The target is an Acinetobacter protein annotated as a bacterial spore germination immunoglobulin-like domain-containing protein.

Target sequence, possibly a single domain: MMNKNISIILSCIALMMGCSKGYKIEPNELPNARVGQPYHQSLIITGGKVVDKYFHLKTDLPNDVGVVIEPSNELDGYNNINIKGTPKYSGNFSIEISTGFYGKGDDELSKTYDFIISE

Starting nanobody, numbered sequentially along the chain: QVQLVESGGGSVQAGGSLRLSCAASGYIDSIAGFAWFRQAPGKGDERVAVIRTDDGRTNYADSVKGRFTISQDNAKNTVYLQMNSLKPEDTALYYCASWPAVNIAYFHLNWGQGTQVTVSS

Predicted structure:
């Protein structure tokens, strides 16, 4: 038997997940990068196909830092976004993604990541 | 900051051909690639063909492979879609889009208004 406390916790988790719009972007937080070390992280949007004309990406990541953010495949759109490269210097940056989806309703997703490059 | 104008749409019988053009103006040096999209009645947008301006690399949706060809002129300000062996299901409003060469601070597609293609059986 699952004890009552475990069952209550699982019910609360399921209720909170059931209240979400079903669109997610993973990971929830970016792993930190380090100067001089290769970095590769994918941002994966699930729950629906991103509507291209509603997709926006804003960042203060400098062009010369050695790390780029780009879609994985221009033909397939913006459900998969890569952050990759070898950082040349440290800093704290942000990456903001917002989009809408094809399908039922007018749901949208907005996410701001902290991207930290440490020494 | 980029304007895109499509042309070349029209009506054609099944098995026929059309050539669409997309003329870019404004900050065209900022363009890293072009895409053709289509929207059929009652459906969402379908990305049918893409071309990169730097190396001319192309890719196609399975639904149009072998029938459609995307190309660009040497000045990279006009992109074409050659559509052969047209089928009634190719009936759609066709849009041209472009994406920026470098825009780490802001990434967004630029869109034209579209040109209608109608394929009758």
């Amino acid at each position: 038997m699952m004890n009552k406390n475990i069952s209550i916790i699982l019910s609360c988790i399921a209720l909170m997940m059931g209240c979400s719009k079903g669109y997610k972007i993973e990971p929830n937080e970016l792993p930190n990068a380090r100067v001089g070390q290769p970095y590769h992280q994918s941002l994966i949007i699930t729950g629906g196909k991103v509507v291209d004309k509603y997709f926006h990406l804003k960042t203060d990541l400098p062009n010369d830092v050695g790390v780029v953010i780009e879609p994985s495949n221009e033909l397939d759109g913006y459900n998969n976004i890569n952050i990759k490269g070898t950082p040349k210097y440290s800093g704290n940056f942000s990456i903001e993604i917002s989009t809408g989806f094809y399908g039922k309703g007018d749901d949208e997703l907005s996410k701001t990541y902290d991207f930290i490059i440490s020494e | 900051q980029v304007q895109l104008v499509e042309s070349g749409g029209g009506s054609v019988q099944a098995g026929g051909s059309l050539r669409l053009s997309c003329a870019a103006s404004g900050y065209i040096d900022s363009i890293a690639g072009f895409a053709w999209f289509r929207q059929a009645p009652g459906k969402g947008d379908e990305r049918v063909a893409v071309i990169r301006t730097d190396d001319g690399r192309t890719n196609y949706a399975d639904s149009v492979k072998g029938r459609f060809t995307i190309s660009q002129d040497n000045a990279k300000n006009t992109v074409y879609l050659q559509m052969n062996s047209l089928k009634p299901e190719d009936t759609a409003l066709y849009y041209c889009a472009s994406w920026p060469a470098v825009n780490i601070a802001y990434f967004h597609l630029n869109w034209g208004q579209g040109t209608q293609v109608t394929v009758s059986s």

All structures and outcomes here are computed, and none has been confirmed by experiment.

## Tyrosine at 102

What does tyrosine in place of Val102 do in the binder's CDR3 loop? It brings a predicted gain, and this variant becomes the parent sequence. Valine only grazes target Asn63, whereas tyrosine rests against Glu70, Pro71 and Glu74 and hydrogen-bonds to Glu74. Next door, binder Asn103 picks up hydrogen bonds to the target backbone at Val67 and Ile69. A ring with a polar tip seems well suited to this acidic patch.

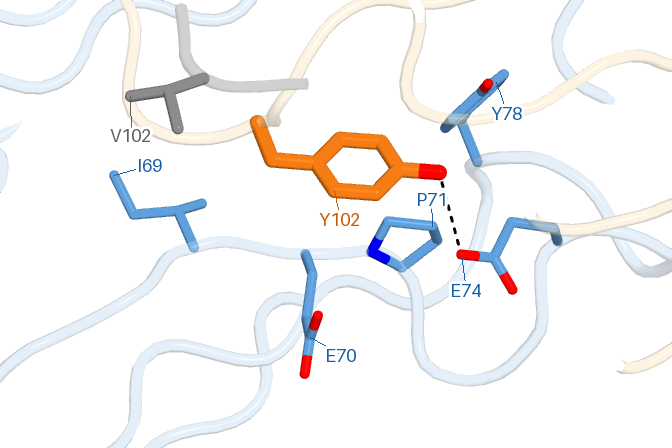
Tyrosine (orange) in place of Val102 (gray, overlaid on the new pose), with target Ile69, Glu70, Pro71, Glu74 and Tyr78 in blue. These views use one predicted model apiece and draw its polar contacts as dashes; a bond that most other predictions lack is treated as absent in the text.

## Lysine at 109

How does lysine in place of Leu109, further along CDR3, fare? It is expected to enhance affinity and is carried forward. Leucine simply leans on target Asp52. Lysine forms a salt bridge with it, and both touches and hydrogen-bonds to target Tyr78. Pairing the charge probably outweighs the hydrogen bonds that binder Arg47 loses to the backbone of target Glu74 and Leu75.

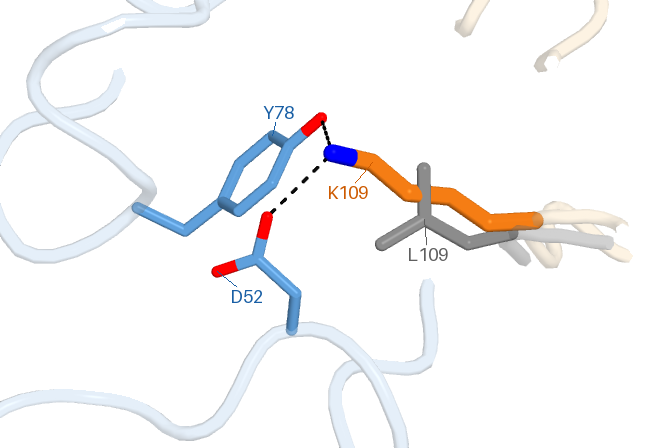
Lysine in place of Leu109, beside target Asp52 and Tyr78.

## Histidine at 102

What about histidine in place of Tyr102? The predicted loss is large, so tyrosine stays. In the parent sequence, it nestles among target Leu57, Ile69, Glu70 and Pro71 and hydrogen-bonds to Glu74 and Tyr78. Histidine may be too short to do the same, but the variant cannot be placed reliably on the target, so its contacts are unknown.

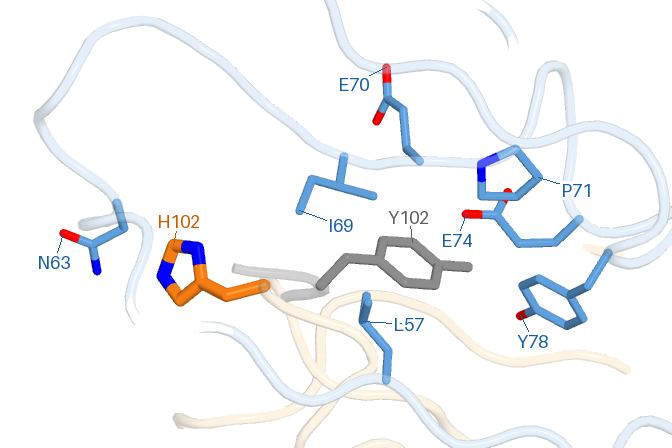
Histidine in place of Tyr102, overlaid on the parent's pose near target Ile69, Glu74 and Tyr78.

## Tyrosine at 107

What follows from tyrosine in place of Phe107 in CDR3? This edit is expected to reduce affinity and is dropped. Both residues lie against target Phe55 and Leu57 and make a backbone hydrogen bond with Leu57. Tyrosine adds packing and a hydrogen bond with target Tyr78, while binder Asn103 loses its bond to the backbone of target Pro62. These contacts do not clearly explain the result.

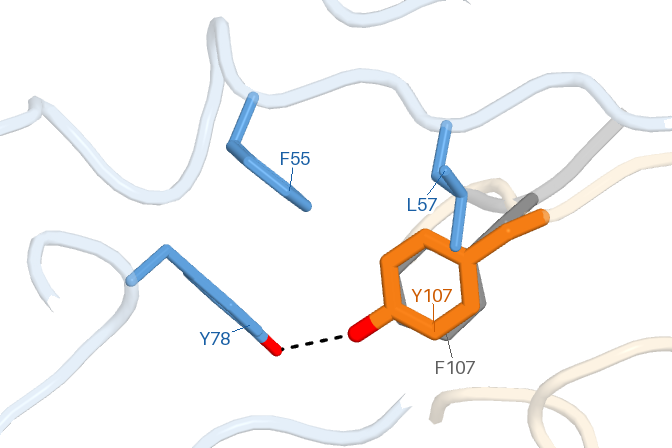
Tyrosine in place of Phe107, with target Phe55, Leu57 and Tyr78.

## Glutamine at 52

How does CDR2 respond to glutamine in place of Arg52? The result is a predicted loss, and arginine remains. Its salt bridges to target Glu70 and Glu74 give way to a faint contact with Glu74. Binder Lys109 gains a salt bridge to Glu74, but apparently cannot make up for the missing positive charge.

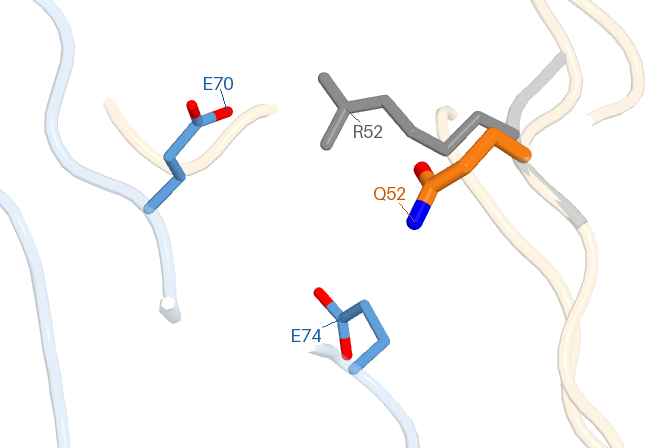
Glutamine in place of Arg52, near target Glu70 and Glu74.

## Phenylalanine at 102

What happens with phenylalanine in place of Tyr102? It is expected to reduce affinity sharply, and the parent sequence stands. The ring still finds plenty of hydrophobic surface, now including target Phe55 and Ile81, but without a hydroxyl it cannot hydrogen-bond to Glu74 or Tyr78. Binder Asn103 also loses contacts with target Pro62 and Asn63. Much of tyrosine's value therefore seems to lie in its hydroxyl.

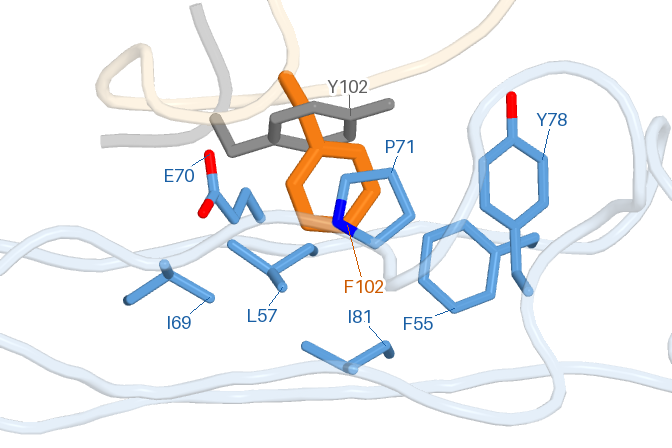
Phenylalanine in place of Tyr102, among target Phe55, Leu57, Ile69, Tyr78 and Ile81.

## Glycine at 103

Does glycine in place of Asn103 change how CDR3 performs? Yes, it gives a predicted loss and is set aside. Asparagine hydrogen-bonds to the target backbone at Pro62, Val67 and Ile69 and sits against Asn63. Glycine merely brushes Asn63, so the loop likely loses an anchor. A new contact between binder Asp45 and the target's own Tyr102 does not compensate.

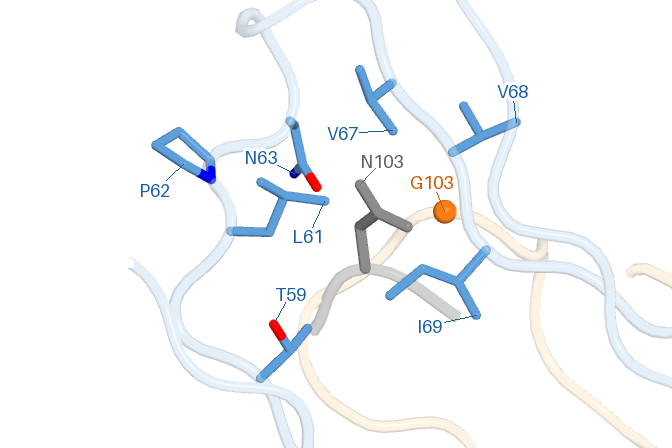
Glycine in place of Asn103, with target Pro62, Asn63, Val67 and Ile69.

## Valine at 109

What is the effect of valine in place of Lys109? A large predicted loss follows, so lysine is retained. Valine still touches target Tyr78, but can form neither the hydrogen bond to it nor the salt bridge to Asp52. Binder Asn103 also gives up contacts with target Pro62 and Asn63. With both leucine and valine trailing lysine, this position appears to favor a long, positive side chain.

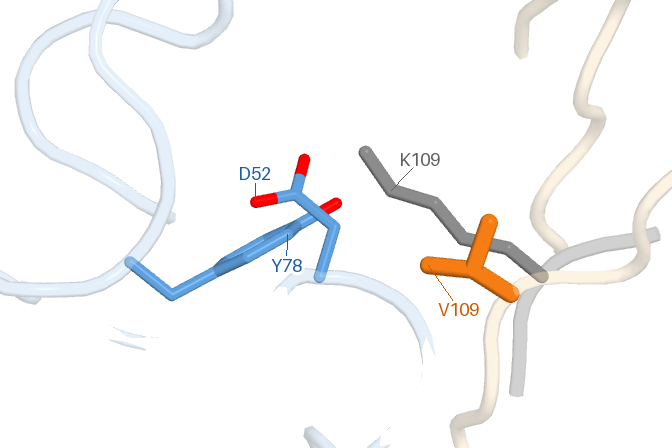
Valine in place of Lys109, beside target Asp52 and Tyr78.

## Arginine at 106

Where does arginine in place of Tyr106, in CDR3, lead? Predicted affinity is about the same, and the edit is not adopted. In the parent sequence, tyrosine only skims target His56 and Leu57, so there may be little to lose. Arginine brings its charge near the similarly positive target Lys58, and binder Asn103 loses its bond to target Pro62, with no evident net cost.

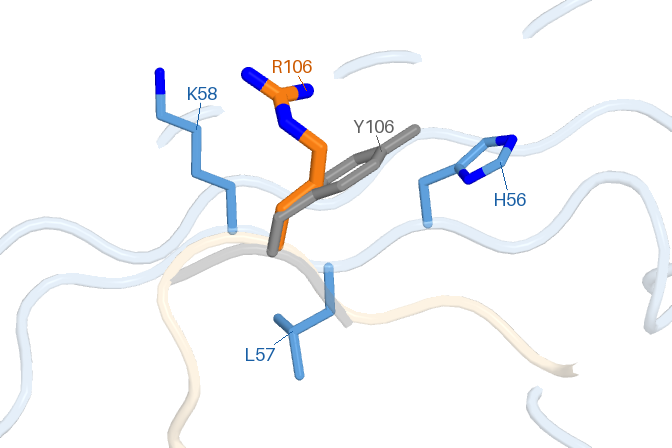
Arginine in place of Tyr106, near target His56, Leu57 and Lys58.

## Tryptophan at 103

How about tryptophan in place of Asn103? It is expected to reduce affinity greatly and is discarded. No trustworthy bound arrangement emerges, so any explanation is tentative. A bulky ring probably cannot fit where asparagine's small amide lies along the target backbone.

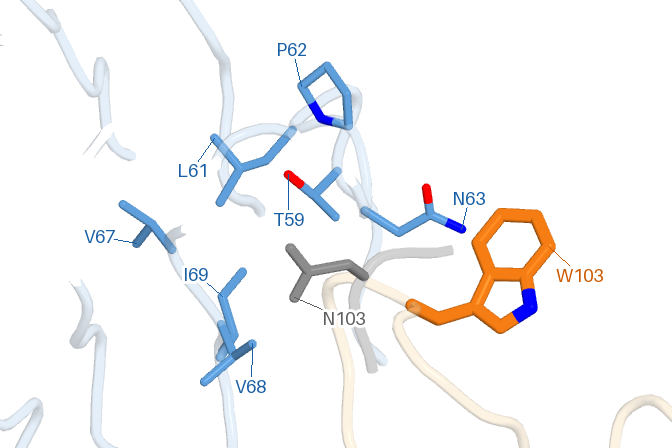
Tryptophan in place of Asn103, overlaid on the parent's pose by target Pro62, Asn63, Val67 and Ile69.

## Lysine at 50

What comes of lysine in place of Val50 in CDR2? The variant shows a large predicted loss, leaving the parent sequence unchanged. Valine fits against target Glu74 and Leu75, while the lysine variant has no dependable modelled position. Despite the nearby acid, this spot may lack room for a long, charged side chain.

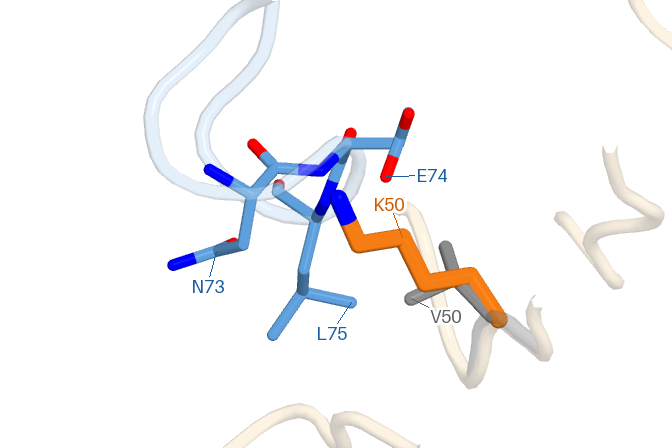
Lysine in place of Val50, overlaid on the parent's pose by target Asn73, Glu74 and Leu75.

## Lysine at 108

And lysine in place of His108, in CDR3? This is a predicted gain, and it joins the parent sequence. Histidine hardly reaches target His56, whereas lysine lies against it, perhaps thanks to its longer, flexible chain. No new salt bridge appears. Binder Asn103 loses its hydrogen bond to target Pro62 here too, suggesting that this bond is dispensable.

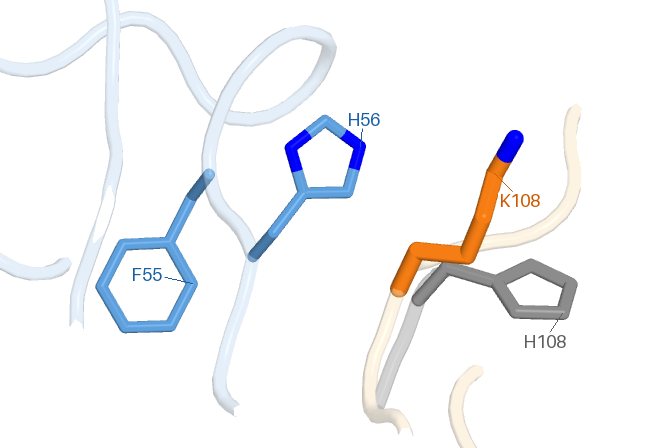
Lysine in place of His108, with target Phe55 and His56.

## Leucine at 105

Does leucine in place of Ala105 make a difference? Expected affinity is essentially unchanged, so alanine stays. Either residue at this CDR3 position makes the same backbone-to-backbone hydrogen bond with target Thr59. The larger side chain adds no contact, which probably accounts for the tie.

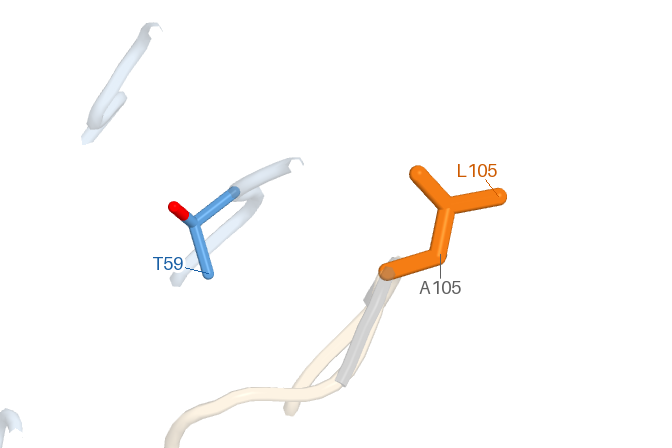
Leucine in place of Ala105, next to target Thr59.

## Tryptophan at 107

What does tryptophan in place of Phe107 bring? It is expected to enhance affinity and is kept. Tryptophan preserves the contacts with target Phe55 and Leu57, backbone bond included, and extends to Tyr78, although binder Lys109 loses its hydrogen bond to that residue. Tyrosine at 107 also reaches Tyr78 yet gives a predicted loss, so reach alone is not the explanation. The broader ring may suit this hydrophobic patch better than a hydroxyl does.

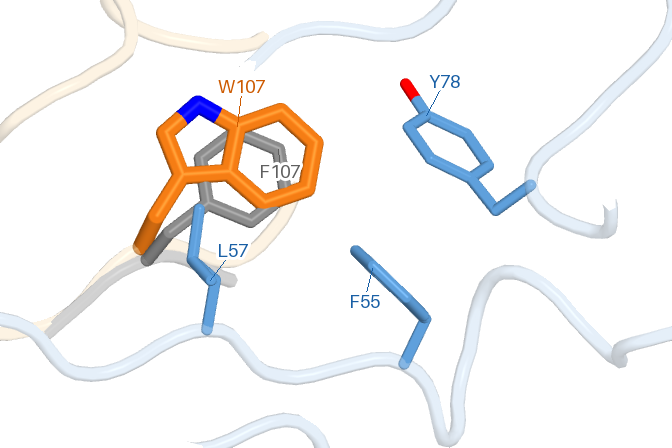
Tryptophan in place of Phe107, with target Phe55, Leu57 and Tyr78.

## Histidine at 102 in a new setting

With Trp107 and Lys108 in the binder, how does histidine in place of Tyr102 fare? Again the predicted loss is large, and tyrosine remains. Histidine contacts target Leu57, Ile69 and Glu70 and hydrogen-bonds to Tyr78 and the Ile69 backbone, but loses the bond to Glu74 and the packing against Pro71 and Tyr78. New contacts from binder Arg47 and Asn59 do not rescue it. Valine and phenylalanine also lack the Glu74 bond, making it a likely reason for tyrosine's advantage.

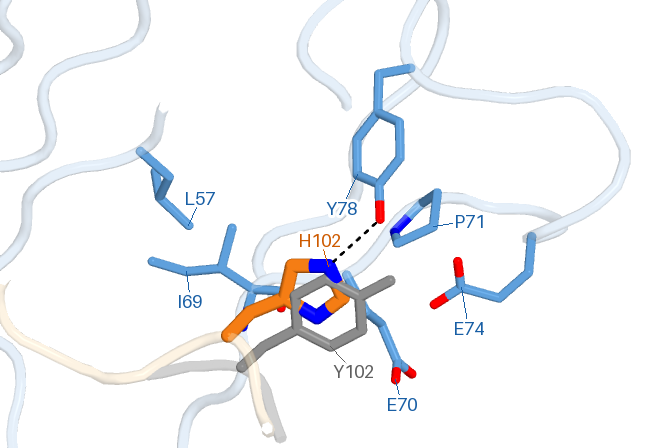
Histidine in place of Tyr102, among target Leu57, Ile69, Glu70, Glu74 and Tyr78.

## Threonine at 59

What changes with threonine in place of Asn59 in CDR2? There is no appreciable predicted gain or loss, and asparagine is retained. Both residues rest against target Leu75, a contact that either small side chain seems able to supply.

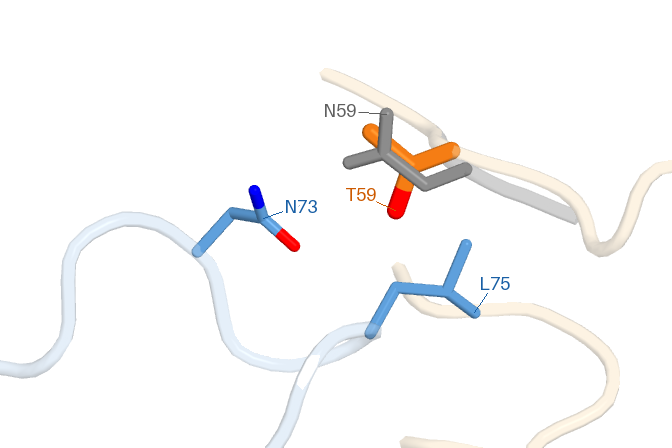
Threonine in place of Asn59, near target Asn73 and Leu75.

## What this target wants

The best design overall carries Tyr102, Trp107, Lys108 and Lys109. It shows a large predicted gain over the starting nanobody, and its interface is modelled with confidence.

Final sequence: QVQLVESGGGSVQAGGSLRLSCAASGYIDSIAGFAWFRQAPGKGDERVAVIRTDDGRTNYADSVKGRFTISQDNAKNTVYLQMNSLKPEDTALYYCASWPAYNIAYWKKNWGQGTQVTVSS

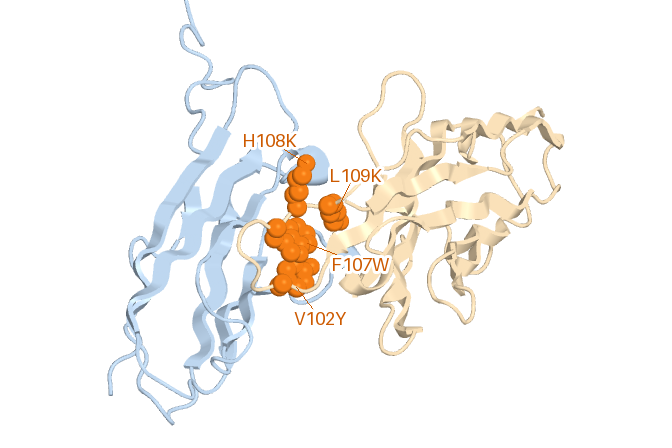
The whole final complex, with the target pale blue, the binder pale orange and the changed side chains as orange spheres.

The predictions favor an interface carried mainly by CDR3. They point to tyrosine at binder position 102, bonding to target Glu74 and Tyr78, and asparagine at 103, holding the target backbone at Val67 and Ile69. Tryptophan is preferred at 107, across target Phe55, Leu57 and Tyr78, and lysine at 108, against target His56.

They also favor positive charges that can reach the target's acids: binder Lys109 for target Asp52, and binder Arg52 for target Glu74. Binder positions 59, 105 and 106 each tolerate the one alternative tried, with no predicted benefit.

On the same computed evidence, a binder should avoid histidine or phenylalanine at 102, glycine or tryptophan at 103, tyrosine at 107, and removal of the charge at 52 or 109. Positive charge does not help everywhere, though: at 50, the predictions strongly favor compact, hydrophobic valine over lysine.